An antibody Fv against a BAG domain-containing protein

The starting design was an antibody Fv that lay across a largely helical surface of its target, a BAG domain-containing protein, with loops from both VH and VL in contact. All structures and binding outcomes here were computed, and none rests on a measured affinity.

Target sequence: MSEQLEEKKPKFDKEFSAKLFVALDNLALELATVEDENIRKSELYKRAQEVIKILKEIREKTTK

Starting design: VH: QVQLKESGPGLVAPSQSLSITCTVSGFSLKRSLVHWVRQPPGKGLEWLGVIWGGGDTVYNSALMSRVSISKDNSKSQVFLKMKSLQTDDTAMYYCARASRIGPGTGWALDYWGQGTSVTVSS VL: QAVVTQESALTTSPGETVTLTCRSSTGASLADYTVNWVQEKPDHLFTGLIGGNGARVPGVPARFSGSLIGDKAALTITGAQTEDEAIYFCALRRTFVFVFGGGTKLTVL

The two are predicted to dock like this:
Amino acid sequence: MSEQLEEKKPKFDKEFSAKLFVALDNLALELATVEDENIRKSELYKRAQEVIKILKEIREKTTK
Amino acid sequence: QVQLKESGPGLVAPSQSLSITCTVSGFSLKRSLVHWVRQPPGKGLEWLGVIWGGGDTVYNSALMSRVSISKDNSKSQVFLKMKSLQTDDTAMYYCARASRIGPGTGWALDYWGQGTSVTVSS
Amino acid sequence: QAVVTQESALTTSPGETVTLTCRSSTGASLADYTVNWVQEKPDHLFTGLIGGNGARVPGVPARFSGSLIGDKAALTITGAQTEDEAIYFCALRRTFVFVFGGGTKLTVL
């Protein structure tokens, strides 16, 4: 019987996840009001929008 | 200065579609979010959806199969469309702006239109 | 699904401090929400008071303040005035979606 120590993962508790949601929500609001067309066409903006899409999916899966 | 005004059909027959126009002034639709909210008679407020400065939308999941929001920045207009209306869609319909207020990145539903009454009846 | 609960009605007097509350009916934490407060006056005149993180909408009197701790959001009016008689809605936001409370009718006598 092998005895292996499980790798201890950082705790992702309710308080930490709430901070993350609020921070990402604020970032999404900043993205929602970007006016510059060159920024809106950029790869940075497209990657940020994929993060927003994931936030929407998480919201749907955790809606109380 | 900042103003939003809804204009809608008033009376709609069951199973028909609803179109409401929100005309805005005093601010840029490119820099603000516009939300749609309704209030059935004697009831609370129900959020319908939002359109972003860049044109992306998010909808109330219970209504998303029936609700569509779009805009025309050059006309300063935001459009709400709903299909397959029933009598329980009778409500006051409002558009409201969300924008950043002051330092510290606070966001608020700061200005609202006066609302437009929609009655769904045979 | 959780309902957002507010007092249905409160009465205060000019000069008094009154606190309106907003919470989930299930007692769930609101820590991953931001909270807006909106005032309704006759006839269907809605205006924003408090935005996310407690910021006041420009032009809103300093007597209005907002807070969110645990499972409760609060709007406090320090030194209520007769013109503060209105219906007050909280609006809880998470990832762009709002859920509104039922509204509190504040009477100032």

Residues are numbered sequentially along each chain. Binder residues carry the label VH or VL, and all others belong to the target.

At the centre, VH Trp107 rested on target Leu29, Glu30 and Thr33, while VL Phe96 covered Ala28, Leu29, Ile52 and Lys56. Salt bridges joined VH Arg31 to Glu35, VH Arg100 to Glu30, and VL Arg93 to Asp25. Each round applied one or two swaps to the best design so far, called the reference.

Round 1 tested VL p.Tyr33Asn in CDR-L1, where the tyrosine only grazed target Val22 and Lys64. The swap was predicted to be tolerated, and the reference stayed unchanged. The asparagine could not be placed reliably, but the result suggested that the ring contributed little.

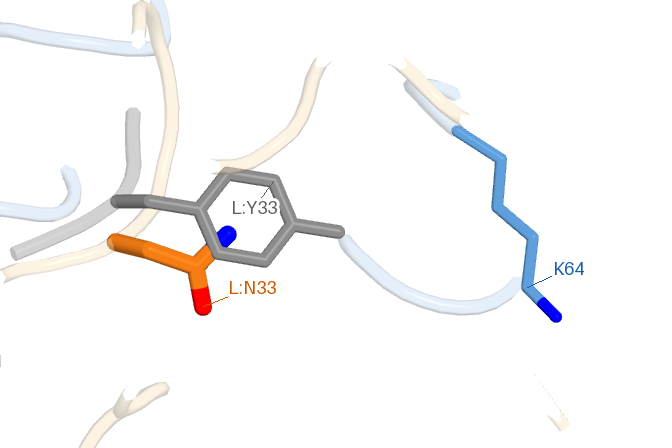
VL p.Tyr33Asn is shown near target Lys64, with the old side chain gray, the new one orange and target residues blue. In every panel, a dashed line is a polar contact in that particular model; the description keeps to bonds found in a majority of the models.

Round 2 combined VH p.Arg31His/VL p.Arg93Lys. The VH arginine had paired with Glu35, and the VL arginine had paired with Asp25 while leaning on Leu29. The combination was expected to hurt and was dropped. No dependable pose emerged. Histidine is mostly uncharged and lysine lacks arginine's broad hydrogen-bonding head, so either could have been responsible.

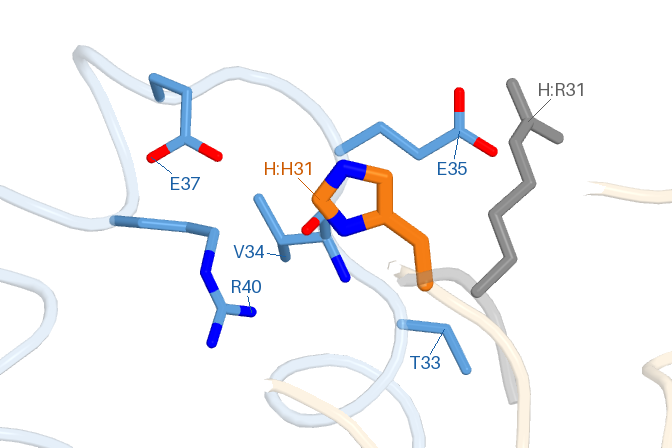
VH p.Arg31His is shown with target Thr33, Glu35 and Arg40.

In round 3, VL p.Thr95Pro replaced a CDR-L3 residue that made backbone hydrogen bonds to Asp25 and Arg59 and lay against Leu55 and Arg59. It was a predicted loss and was set aside. The new geometry was uncertain, but proline has no amide hydrogen and restricts the backbone, which may have disrupted that bonding.

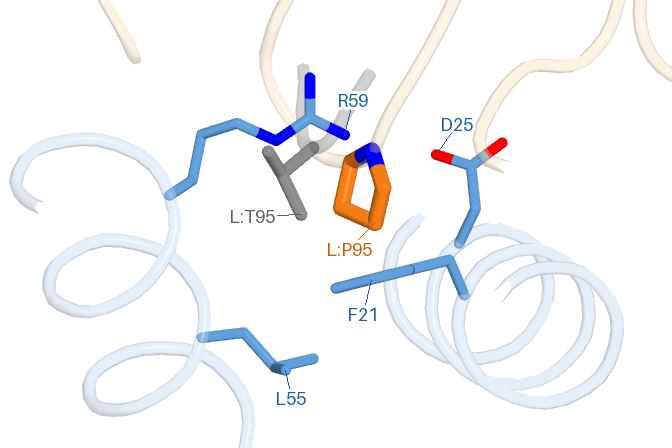
VL p.Thr95Pro is shown among target Phe21, Asp25, Leu55 and Arg59.

Round 4 introduced VH p.Trp52Gln in CDR-H2, where the tryptophan touched Ala32 and Ile52. This was predicted to improve binding and became the reference. Glutamine kept only the Ala32 contact. VH Leu33 shifted from Ala32 to Thr33, and Asp25 gained a hydrogen bond from VL Thr95 while losing its salt bridge with VL Arg93. A slimmer side chain may have let the Fv settle more comfortably on the helix.

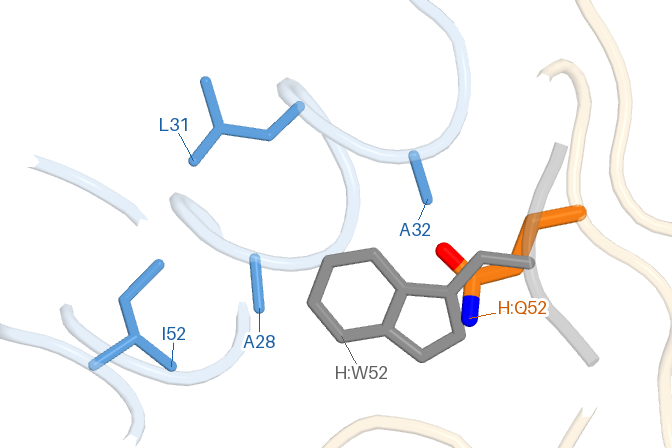
VH p.Trp52Gln is shown beside target Ala28, Leu31, Ala32 and Ile52.

Round 5 made VH p.Lys30Phe in CDR-H1, at a lysine lying against Glu35. The variant was a poorer predicted binder, so lysine stayed. Its contacts could not be assigned with confidence, although a neutral aromatic ring was plausibly a worse neighbour for an acidic loop residue than a flexible, positive chain.

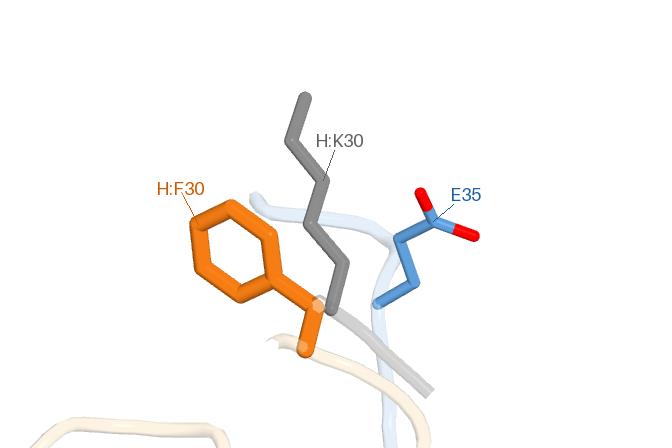
VH p.Lys30Phe is shown next to target Glu35.

Round 6 joined VH p.Gln52Ser/VL p.Arg93Gln. VH Gln52 had touched Ala32, while VL Arg93 now hydrogen-bonded to Asn26 and rested on Leu29. The pair was predicted to be severely damaging and was discarded. Both replacements were shorter and might have fallen short of their partners, but there was no trustworthy pose, and their effects could not be separated.

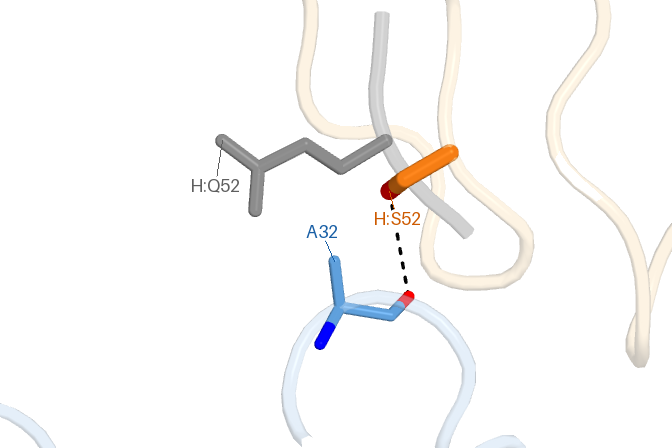
VH p.Gln52Ser is shown next to target Ala32.

In round 7 the swaps were VH p.Thr105Gly/VL p.Ala31Arg. The CDR-H3 threonine had sat against Asn26, and the CDR-L1 alanine had brushed Ala18 and Val22. Together they were predicted to be advantageous, and both entered the reference. VL Arg31 settled on Ala18, VH Gly105 scarcely reached Asn26, and VL Asp32 lost its packing against Ala18 and Phe21. The arginine's reach or the glycine's flexibility may have helped, but neither was tested alone.

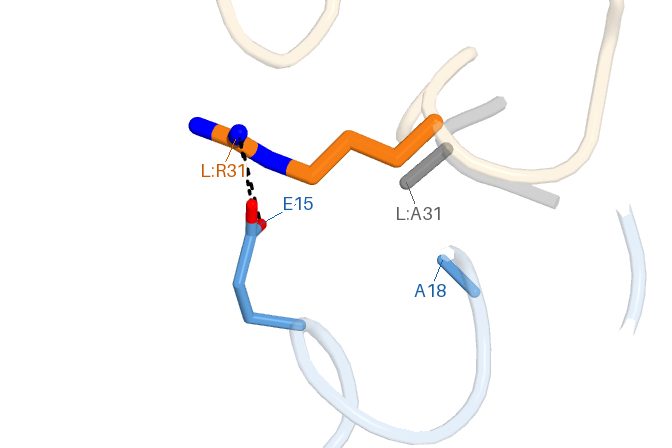
VL p.Ala31Arg is shown with target Glu15 and Ala18.

Round 8 tried VH p.Lys30Arg/VL p.Arg31Ala, at residues touching Glu35 and Ala18 respectively. Predicted binding hardly changed, and the reference was retained. VH Arg30 kept the Glu35 contact and added a backbone hydrogen bond to Arg40. VL Ala31 made only glancing contact, while VL Asp32 returned to Ala18. The swaps may each have been neutral, or they may have offset one another.

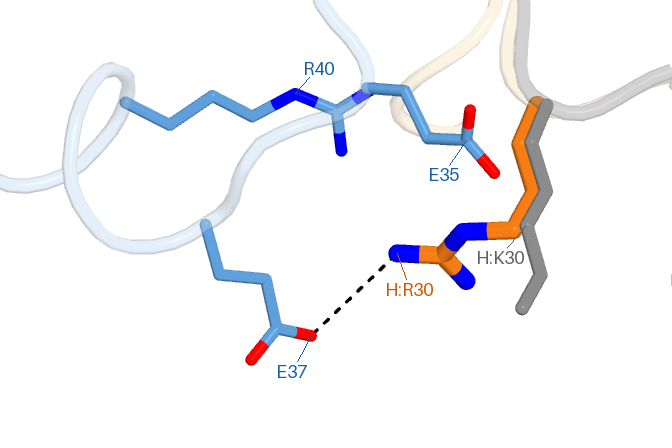
VH p.Lys30Arg is shown with target Glu35, Glu37 and Arg40.

Round 9 brought VH p.Arg31Ser/VH p.Gly53Ala. The arginine had formed a salt bridge with Glu35, and the glycine's backbone had hydrogen-bonded to that of Ala32. The result was a predicted gain, and both swaps were carried forward. VH Ser31 still touched Glu35 without the charge pairing, while VH Ala53 kept the backbone bond and added packing against Thr33. The new methyl group may have outweighed the lost salt bridge, though the gain could be credited only to the pair.

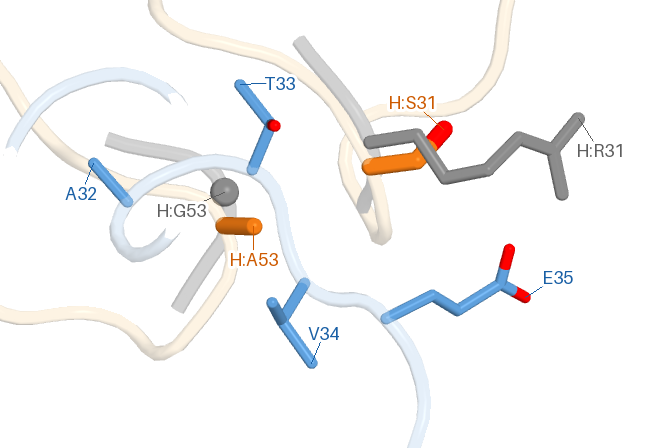
VH p.Arg31Ser/VH p.Gly53Ala is shown along target Ala32, Thr33, Val34 and Glu35.

Round 10 examined VL p.Thr95Lys. By then the threonine packed against and hydrogen-bonded to both Asp25 and Lys56, with a backbone bond to Asp25 as well. The swap was predicted to impair binding greatly and was not kept. Lysine preserved the backbone bond, touched Lys56 and even formed a salt bridge with Glu60, but the side-chain hydrogen bonds vanished. The new charge pair apparently could not replace them, and a positive group near Lys56 may have added a cost.

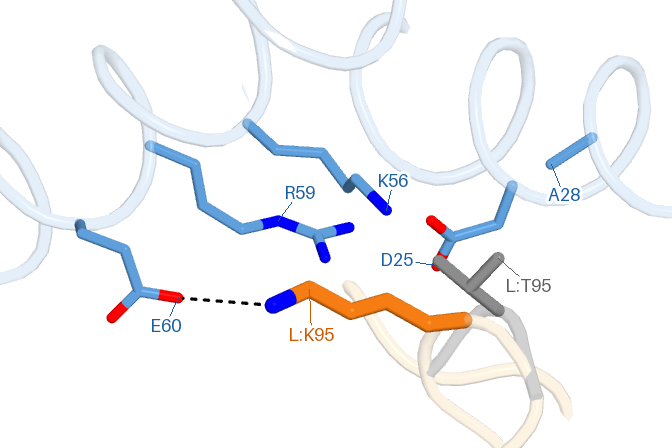
VL p.Thr95Lys is shown among target Asp25, Lys56, Arg59 and Glu60.

Round 11 applied VL p.Thr95Asn to the same threonine between Asp25 and Lys56. This gave a better predicted binder, which became the reference. Asparagine retained the backbone bond to Asp25 and a hydrogen bond to Lys56. Nearby, VL Asp32 regained Phe21 and paired with Arg59, and VL Arg93 recovered its salt bridge with Asp25, although packing of VL Arg31 on Lys14 and of VL Arg94 on Arg59 was lost. A short, neutral amide seemed to suit the surrounding charge network.

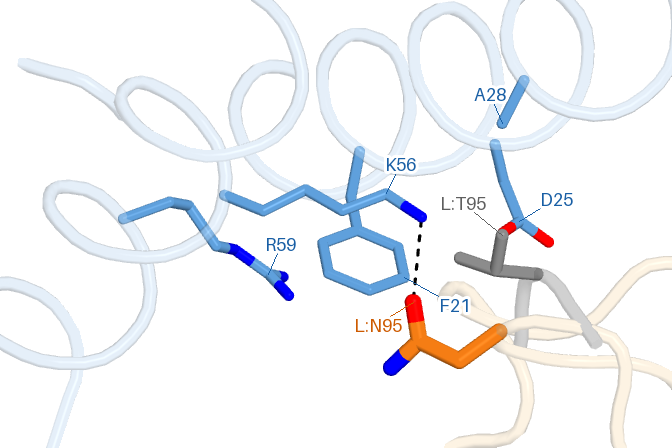
VL p.Thr95Asn is shown among target Phe21, Asp25, Lys56 and Arg59.

In round 12, VH p.Ser31Tyr altered a serine that now only skimmed Thr33 and Glu35. A large predicted loss followed, and serine stayed. Tyrosine made just a faint contact with Thr33. VH Asp56 gained a salt bridge with Arg40 and CDR-L3 added some packing, but VL Asp32 let go of Phe21 and Arg59, and VL Arg93 lost its pairing with Asp25. The rigid ring may have shifted the whole Fv at the expense of the VL side.

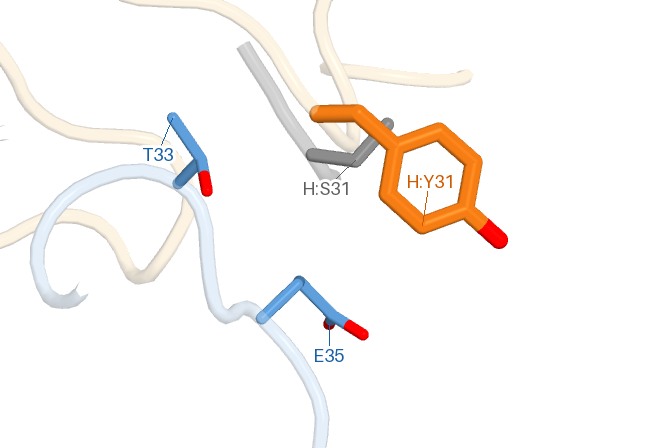
VH p.Ser31Tyr is shown with target Thr33 and Glu35.

Round 13 tested VL p.Thr34Val, where the threonine lightly touched Val22 and Asn26. It was predicted to be tolerated but did not displace the reference. Valine made the same faint contacts, and VH Leu33 picked up Leu29. Since the two side chains are similar in shape, the hydroxyl probably mattered little.

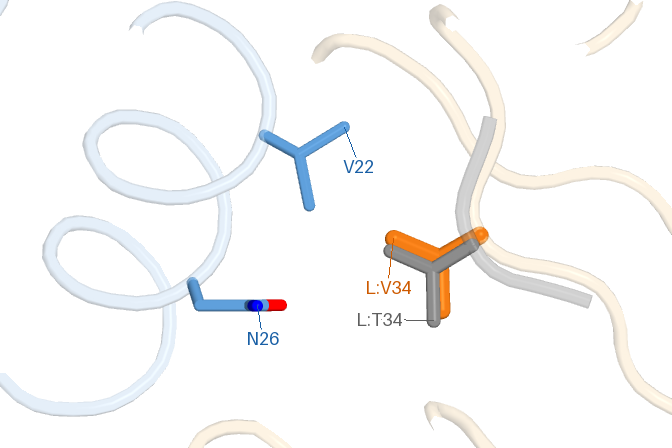
VL p.Thr34Val is shown beside target Val22 and Asn26.

Round 14 combined VL p.Tyr33Leu/VL p.Arg93Thr. The tyrosine had no persistent partner, whereas the arginine engaged Asp25, Asn26 and Leu29. The pair was expected to hurt badly and was dropped. VL Leu33 merely grazed Val22, and VL Thr93 hardly reached Asp25. Neighbouring packing rearranged, and the salt bridge from VL Asp32 to Arg59 disappeared. Losing the arginine was the likelier cause, given the earlier tolerance at VL position 33, but this remained an inference.

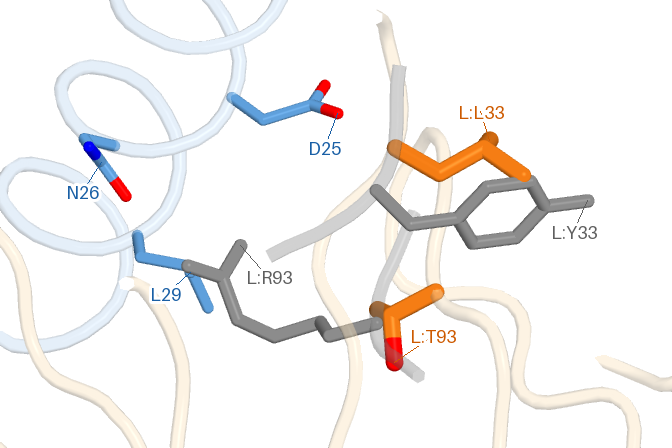
VL p.Tyr33Leu/VL p.Arg93Thr is shown with target Asp25, Asn26 and Leu29.

Round 15 made VL p.Thr34Glu at the threonine bordering Val22 and Asn26. The swap was predicted to be damaging and was left out. Glutamate gained a hydrogen bond to Asn26, and some packing appeared elsewhere, yet VL Asp32 lost Phe21 and Arg59, and the bridge from VL Arg93 to Asp25 broke. An extra negative charge may have unsettled those pairings in a way that neutral valine had not.

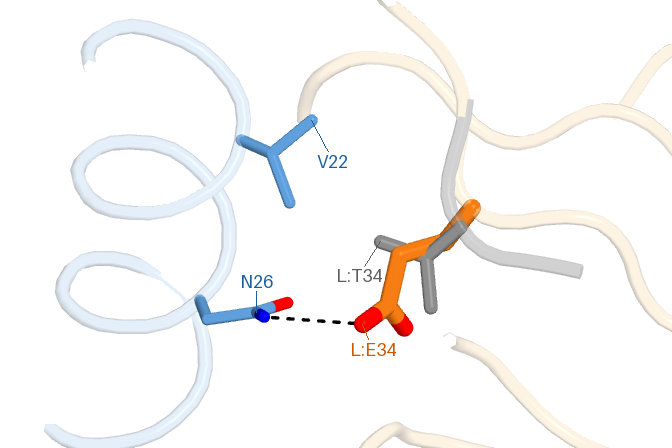
VL p.Thr34Glu is shown beside target Val22 and Asn26.

In round 16, VH p.Gln52Trp/VL p.Arg31Tyr replaced residues resting on Ala32 and Ala18 respectively. The variant was a far poorer predicted binder, and the reference stood. Both rings kept those partners, and VL Thr34 added packing against Val22, so the contacts did not explain the loss. It agreed with the earlier preference for VH Gln52, although the tyrosine could also have contributed.

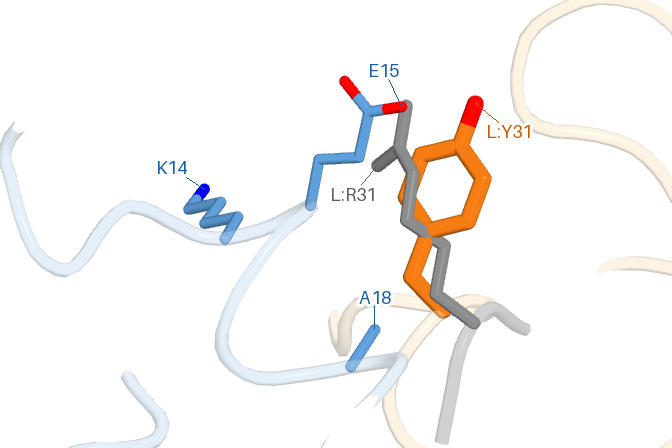
VL p.Arg31Tyr is shown with target Lys14, Glu15 and Ala18.

Round 17 introduced VL p.Asp32Lys, where the aspartate lay against Phe21 and paired with Arg59. This was predicted to impair binding severely, so aspartate was retained. Lysine made only marginal contact with either residue. Reversing the charge probably turned attraction to Arg59 into repulsion.

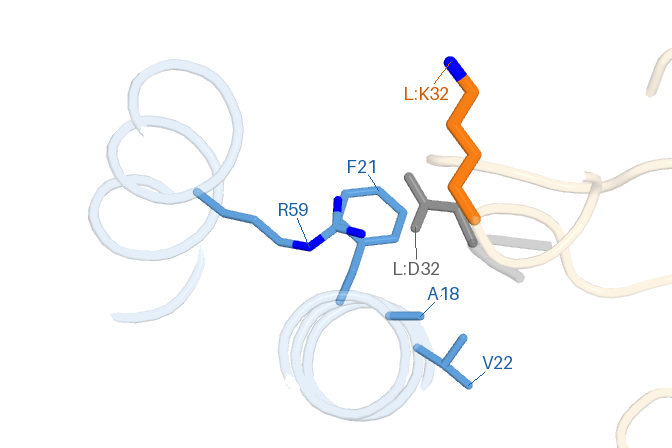
VL p.Asp32Lys is shown among target Ala18, Phe21, Val22 and Arg59.

Round 18 tried VH p.Leu33Phe/VH p.Gly105Asp. The leucine had rested on Thr33, and the glycine had just brushed Asn26. The outcome was a large predicted loss, and neither swap was kept. VH Phe33 spread over Leu29, Ala32 and Thr33, but the backbone bond between VH Ala53 and Ala32 was lost, and VH Asp105 found no steady partner. The ring may have wedged the backbones apart, or the aspartate may have suited this acidic face poorly.

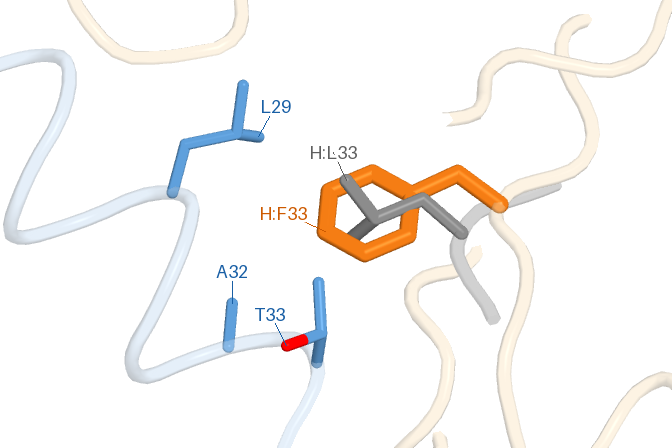
VH p.Leu33Phe is shown against target Leu29, Ala32 and Thr33.

The best design overall was the reference established in round 11. It carried VH p.Arg31Ser/VH p.Trp52Gln/VH p.Gly53Ala/VH p.Thr105Gly/VL p.Ala31Arg/VL p.Thr95Asn. It was a far better predicted binder than the start, with a confidently modelled interface.

Final design: VH: QVQLKESGPGLVAPSQSLSITCTVSGFSLKSSLVHWVRQPPGKGLEWLGVIQAGGDTVYNSALMSRVSISKDNSKSQVFLKMKSLQTDDTAMYYCARASRIGPGGGWALDYWGQGTSVTVSS VL: QAVVTQESALTTSPGETVTLTCRSSTGASLRDYTVNWVQEKPDHLFTGLIGGNGARVPGVPARFSGSLIGDKAALTITGAQTEDEAIYFCALRRNFVFVFGGGTKLTVL

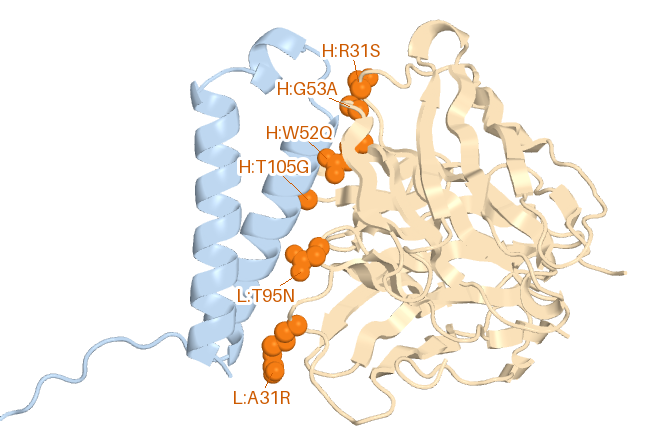
The whole final complex is shown with the target pale blue, the binder pale orange and the side chains that differ from the start as orange spheres.

The predictions favored a binder that covered the target helix from Ala28 to Thr33 with nonpolar surface and matched the charges around it. VH Trp107 and VL Phe96 supplied aromatic packing, while VH Arg100 and VL Arg94 paired with Glu30 and Glu60, although none of these was varied. On the VL side, the favored residues were an acid at position 32 facing Arg59, an arginine at 93 spanning Asp25, Asn26 and Leu29, and a short, neutral hydrogen-bonding residue at 95, with asparagine the best tried. The case for VL Arg93 rested on paired swaps, as did that for VL Arg31 against Ala18.

On the VH side, the predictions favored modest bulk: glutamine at 52 and, from paired swaps, serine at 31, alanine at 53 and glycine at 105, with the backbone bond to Ala32 intact. A long basic residue suited VH position 30 beside Glu35. They argued against aromatic rings at VH 30, 31, 52 and possibly 33, proline or lysine at VL 95, lysine at VL 32 and glutamate at VL 34. Added contacts tended to bring no predicted benefit when the hydrogen bonds and charge pairs around Asp25, Lys56 and Arg59 were given up in exchange.